# Nanobody substitutions against a DUF4280 protein

The target is a DUF4280 domain-containing protein from Amycolatopsis.

Target sequence: MAFPVTGNGSVECDHHGAVSLPAVSDGRLVVAGGKAVLFAGVLTQPYAKCAAPSPPGVCVTTLPSPPDSGRAARLTVGGAPVLLDSLTATSLPSATPVKVAAGQSVLTAS

Starting nanobody, numbered sequentially: QVQLVESGGGLVQAEGSLRLSCLVSGDIPPLYALGWYRQAPGKQREFVARILYFGVTDYADSVRGRFTISKDNSKKTLYLQMGSLQPEDTAVYYCRLDQYGTYWGQGTQVTVSS

Predicted complex (target, then binder):
Amino acid sequence: MAFPVTGNGSVECDHHGAVSLPAVSDGRLVVAGGKAVLFAGVLTQPYAKCAAPSPPGVCVTTLPSPPDSGRAARLTVGGAPVLLDSLTATSLPSATPVKVAAGQSVLTAS
Amino acid sequence: QVQLVESGGGLVQAEGSLRLSCLVSGDIPPLYALGWYRQAPGKQREFVARILYFGVTDYADSVRGRFTISKDNSKKTLYLQMGSLQPEDTAVYYCRLDQYGTYWGQGTQVTVSS
Repeated sequence: MAFPVTGNGSVECDHHGAVSLPAVSDGRLVVAGGKAVLFAGVLTQPYAKCAAPSPPGVCVTTLPSPPDSGRAARLTVGGAPVLLDSLTATSLPSATPVKVAAGQSVLTAS
Repeated sequence: QVQLVESGGGLVQAEGSLRLSCLVSGDIPPLYALGWYRQAPGKQREFVARILYFGVTDYADSVRGRFTISKDNSKKTLYLQMGSLQPEDTAVYYCRLDQYGTYWGQGTQVTVSS
């Protein structure tokens, strides 16, 4: 069991960059005032304001490991799986850890 | 609406090669992740390979070095070049798109005979 990530949470690289959660949230599910963030959002969004040095360059995507880490099996919005704070991932190209905060502690899901 | 159609499966001898194709049709934004999964009879569907937004590739350990994922954006086609095929690679291979939701193709059968 893990907590769904909402727009009041965060997905951050090790260089203070952050995925823009509003761009990948769906308001059809709201938890504690925050719109649910979709799993596919981390696969498709860069880390805004990432200050990673070059090389290797700013973080532009997330690599979940294992491949579906953080993908809800039983909670969807319009068929789209919600992102869970159980996500284990690195940001690329730096290959440094991603930090996830759900932004709520009311609802758990798997 | 998004549709995925796999092709290129068939019967091949061990140590042989095949190239699978997945045609992606419909209204897709440019920021998406594409991948291949496979399911052998009586087993769970397992990850094979994926290609992420900037062309970053990731492979299951069992296929790393033997399979190559690629895409041609102009043809909206995902490829899986499979080399050094073994009988344990026998499975139905599925194309998967992660965008807003998760989309699956119908699958294409790959059979590797010894």

All structures and binding changes here are computational predictions, unconfirmed by measurement.

## The CDRs along the target's helices and strands

Problem: In trial 1, what do the nanobody substitutions L31R, D58E and D98Q do?

Solution: Computed binding goes down sharply. L31 only grazes target T44 and Q45, while D58 rests on target L63 and D98 on target L43. The variant has no reliable placement, so its new contacts are unknown. The starting design remains the incumbent.

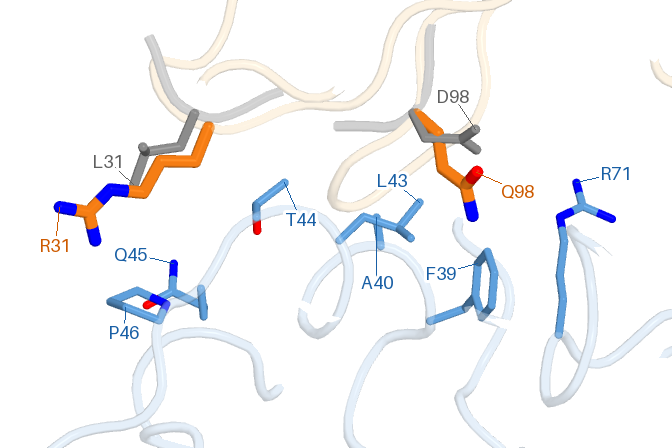
L31R and D98Q on the earlier pose near target L43 and T44, with old side chains gray, new ones orange and target residues blue. The close-ups each come from a single predicted structure, whose polar contacts are dashed; the text counts only contacts that most of the models share.

Problem: How does trial 2 fare with F54D and V56T in CDR2 and G101R in CDR3?

Solution: The set is predicted to be strongly deleterious, and no dependable pose emerges. F54 and V56 cover target V60 and L92, while G101 skims target G79 to P81. More polar side chains may suit those two hydrophobic strand residues poorly.

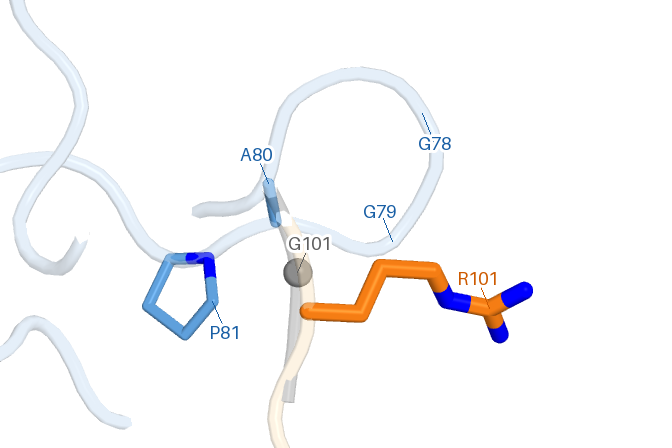
G101R beside target G78 to P81.

Problem: What if trial 3 pairs G101R with D98Y?

Solution: Predicted affinity decreases steeply, and the binding position is uncertain. Both substitutions enlarge CDR3, one against target L43 and one near target G79, so crowding is possible.

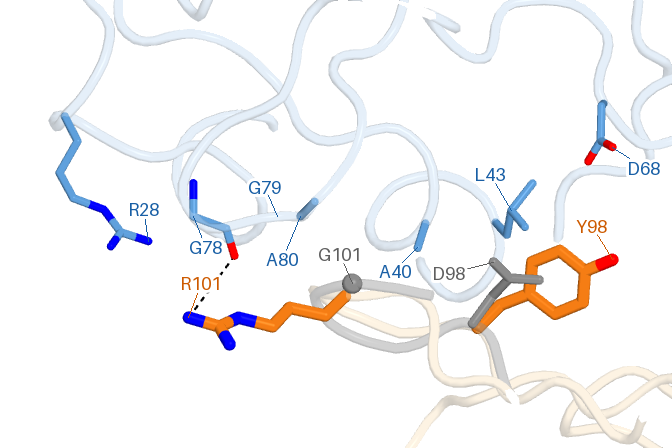
G101R and D98Y near target L43 and G78 to A80.

Problem: Trial 4 makes one substitution per CDR: L31I, V56R and T102P. What follows?

Solution: These are expected to hurt badly, leaving no trustworthy pose. L31I is conservative, but V56R puts a charge by target L92, and proline lacks the hydroxyl of T102, which hydrogen-bonds to target R71.

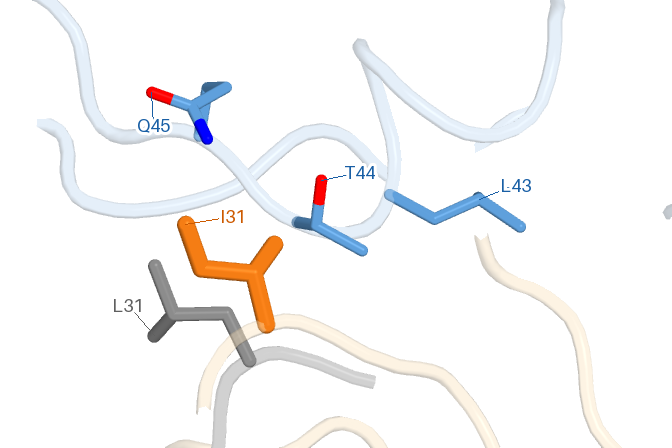
L31I on the earlier pose beside target L43, T44 and Q45.

## CDR2 and CDR3 at the target's loops

Problem: What comes of R50F, R96K and Y100D in trial 5?

Solution: They are predicted to impair binding severely, and the complex cannot be modelled with confidence. R50 hydrogen-bonds to the backbone of target P64 and P67, and R96 forms a salt bridge with target D68. Y100 hydrogen-bonds to target D26 and R28 and lies on target L38 and A80. With all three replaced, no single cause stands out.

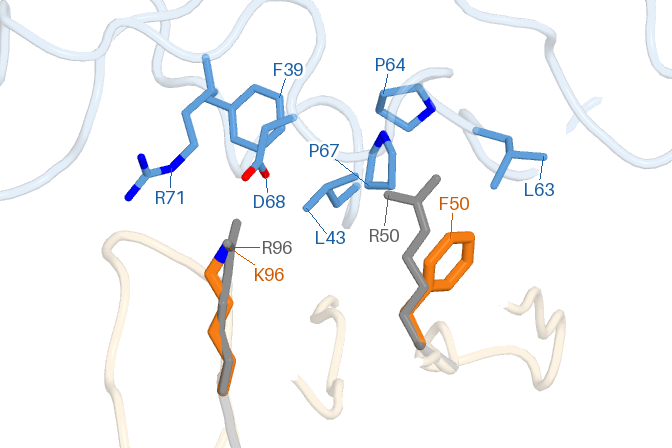
R50F and R96K on the earlier pose near target P64, P67 and D68.

Problem: How do V56Q, R96Y and Q99F perform in trial 6?

Solution: Computed binding falls a long way, with no settled pose. Q99 hardly reaches target A40, so likelier costs are the charge that pairs with target D68 and the nonpolar contact with target L92.

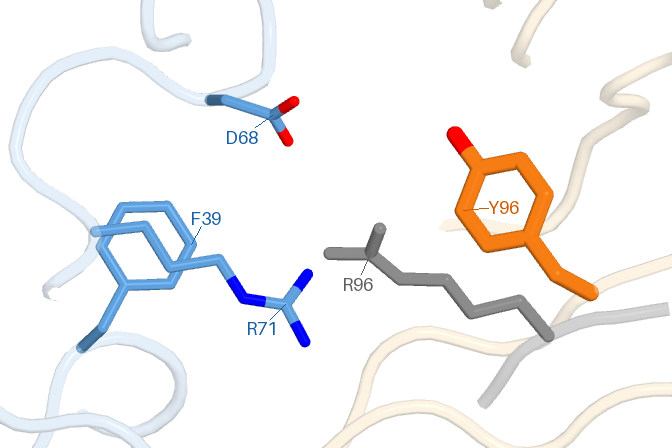
R96Y beside target F39, D68 and R71.

Problem: Trial 7 combines Y32S in CDR1 with R50M in CDR2. What is the effect?

Solution: The pair is predicted to be highly deleterious, and its placement is unclear. Y32 only brushes target T44. Methionine may give up arginine's hydrogen bonds at target P64 and P67 without enough packing in return.

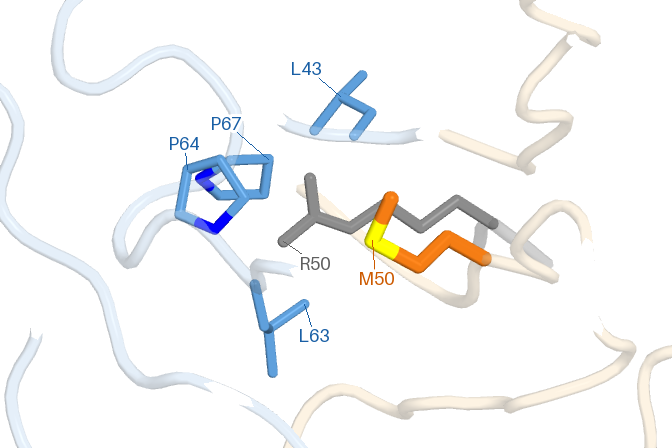
R50M beside target L63, P64 and P67.

Problem: What happens with Y32T, R96D and Y100R in trial 8?

Solution: Predicted affinity decreases greatly, and no credible pose remains. R96D turns the partner of target D68 into a like charge, which plausibly repels it. Y100R brings a charge to nonpolar target L38 and A80.

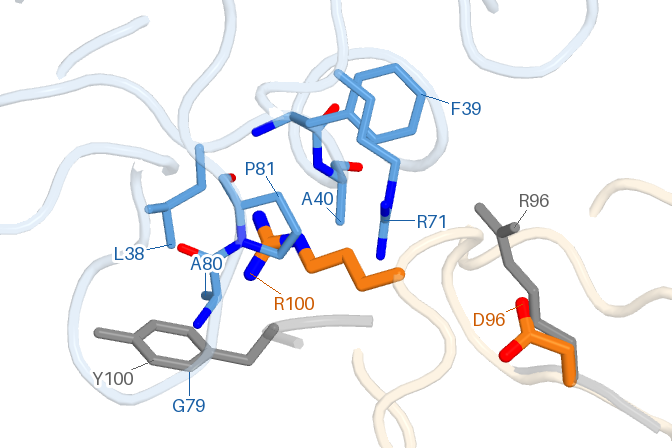
Y100R and R96D on the earlier pose near target L38, R71 and A80.

Problem: Trial 9 stays within CDR3, with R96Y, D98N and Y100V. How does it fare?

Solution: It is expected to hurt considerably, and the pose is again uncertain. Tyrosine cannot keep the salt bridge to target D68, nor can valine keep the hydrogen bonds to target D26 and R28.

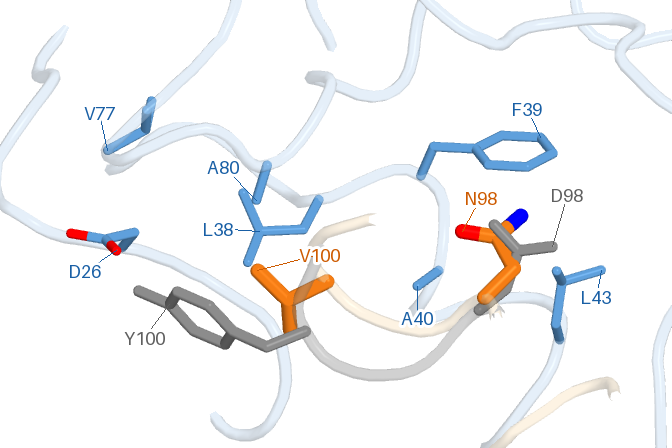
Y100V and D98N on the earlier pose near target D26, L38 and L43.

## The edges near target T44, V60 and G79

Problem: What do L31I, A33I and V56S do in trial 10?

Solution: Computed binding goes down, though less steeply than in earlier trials, and the pose is unreliable. Isoleucine may be too bulky where A33 meets target L43, and serine offers target L92 less nonpolar surface than valine.

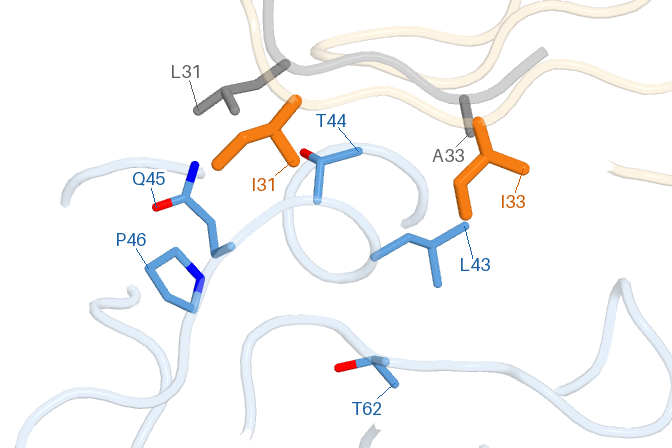
L31I and A33I beside target L43, T44 and Q45.

Problem: What results from F54R, Y100P and G101K in trial 11?

Solution: The set is predicted to improve binding, and all three enter the incumbent. R54 keeps phenylalanine's contact with target V60 and adds a hydrogen bond to its backbone. P100 gives up the bonds to target D26 and R28 but still rests on target L38 and A80, perhaps also stiffening CDR3. K101 lies against target G79, which glycine barely reached.

Elsewhere, framework Y37 gains a hydrogen bond to target D68 and L31 settles on target T44, while D98 leaves target L43. No substitution can be credited alone.

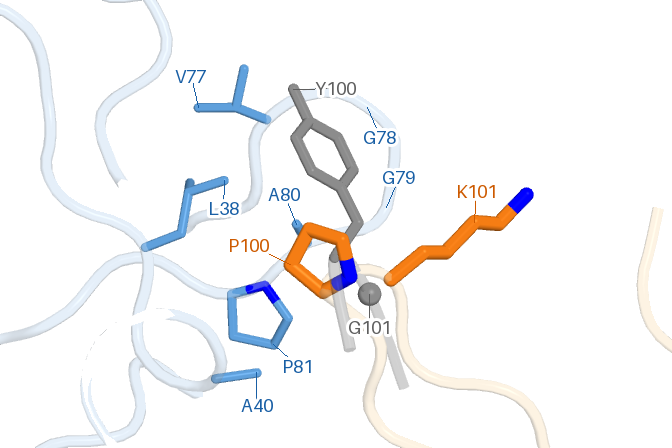
Y100P and G101K beside target L38, G79 and A80.

Problem: How does the new incumbent take R50H and T102I in trial 12?

Solution: Predicted affinity drops sharply, and no convincing pose is found. Histidine may be too short to span target P64 and P67. T102 hydrogen-bonds to target R71 and, backbone to backbone, to target G79, and isoleucine removes its hydroxyl.

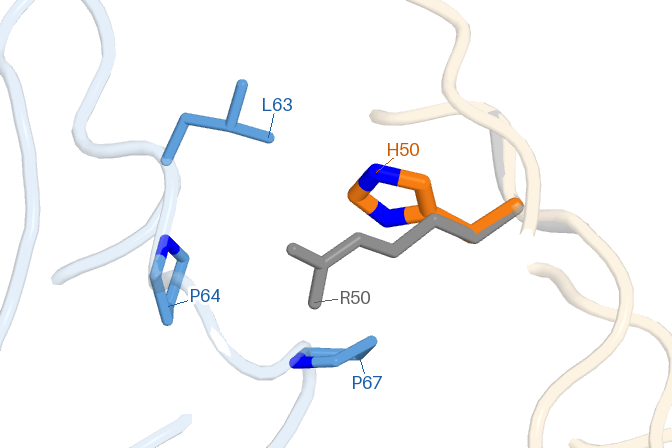
R50H on the earlier pose beside target L63, P64 and P67.

Problem: What about Y32S, R54L and R96K in trial 13?

Solution: They are predicted to impair binding heavily, leaving the placement in doubt. Leucine's side chain cannot hydrogen-bond to target V60. Lysine keeps the charge facing target D68 but may lack arginine's reach and bonding geometry.

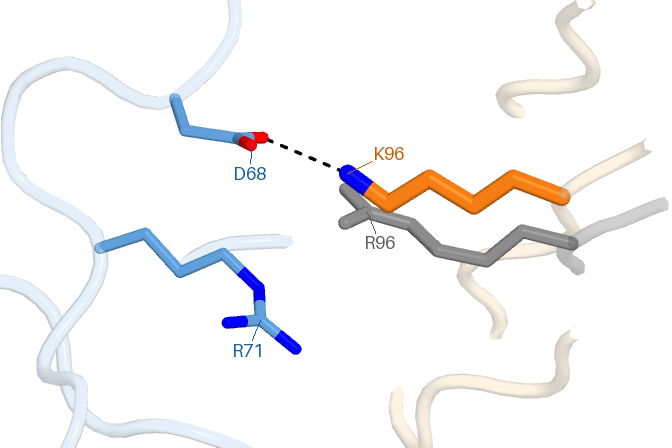
R96K beside target D68 and R71.

Problem: Trial 14 makes D58E in CDR2 and P100M in CDR3. What changes?

Solution: Computed binding goes down substantially. E58 touches target L63 as aspartate did, while M100 keeps target L38 but loses target A80, which K101 picks up. L31 loses target T44, and R54 loses its hydrogen bond to target V60. These distant losses suggest a shifted fit, possibly because methionine is longer and more flexible than proline.

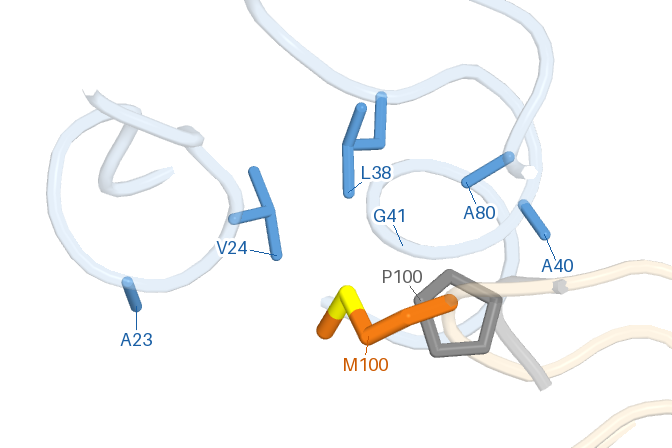
P100M near target L38, A40 and A80.

## CDR1 and CDR2 near target P67 and T44

Problem: What do Y32K and R50W do in trial 15?

Solution: The pair is predicted to be beneficial and joins the incumbent. K32 rests on target T44, which tyrosine only brushed. W50 trades arginine's backbone hydrogen bonds for packing across target F39, P64, P67 and D68. Aromatic rings suit prolines, and tryptophan's breadth may supply what phenylalanine, histidine and methionine could not, though none was tried alone. D98 also gains a salt bridge to target R71, while L31 leaves target T44 and D58 leaves target L63.

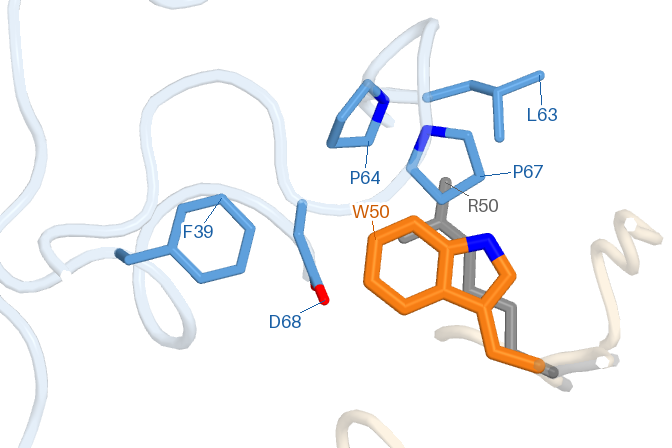
R50W beside target F39, P64, P67 and D68.

Problem: In trial 16, what follows from P30D in CDR1 and Y53A in CDR2?

Solution: Predicted affinity increases, and both substitutions are kept. Position 30 has no lasting target contact before or after, and A53 touches target T44 as tyrosine did. D98 gains contact with target A40, while W50 loses target F39. These contacts do not clearly explain the gain.

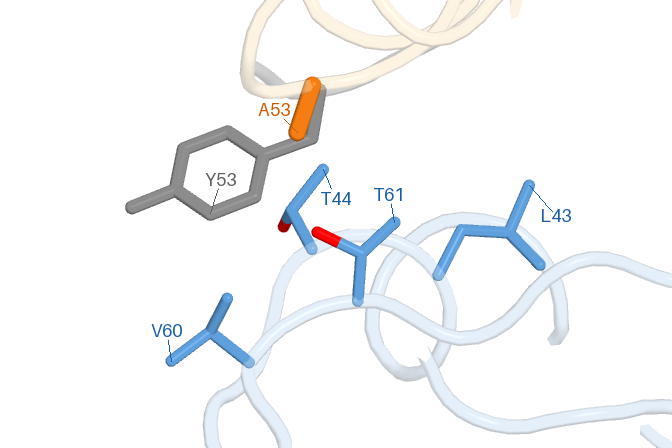
Y53A near target L43, T44, V60 and T61.

## What the target wants from a binder

The best design comes from trial 16, with a confidently modelled interface and far better predicted binding than the start. It carries P30D, Y32K, R50W, Y53A, F54R, Y100P and G101K.

Final sequence: QVQLVESGGGLVQAEGSLRLSCLVSGDIPDLKALGWYRQAPGKQREFVAWILARGVTDYADSVRGRFTISKDNSKKTLYLQMGSLQPEDTAVYYCRLDQPKTYWGQGTQVTVSS

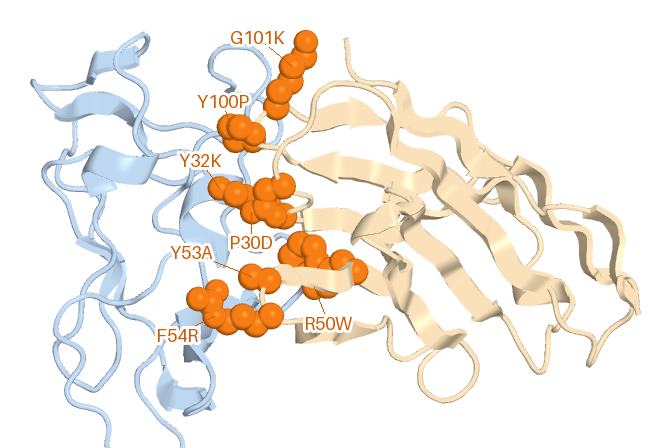
The final complex, with the target pale blue, the nanobody pale orange and substituted side chains as orange spheres.

The predictions favor aromatic cover for the target's prolines: F47 on target P67, and W50 across target P64 and P67. Beside this, they favor a polar network in which R96 and Y37 engage target D68, while D98 and T102 engage target R71. D98 may also offset the like charge between R96 and target R71.

CDR3 does best with compact P100 on target L38 and A80, and K101 along target G79. In CDR2, R54 lays its long side chain on target V60, and nonpolar V56 covers target L92. K32 and the small A53 meet target T44.

The predictions argue against replacing R96, even with lysine, putting polar residues at 56, removing the hydroxyl at 102, or changing D98. Every such variant fared worse, but always alongside other substitutions, so each caution is an inference.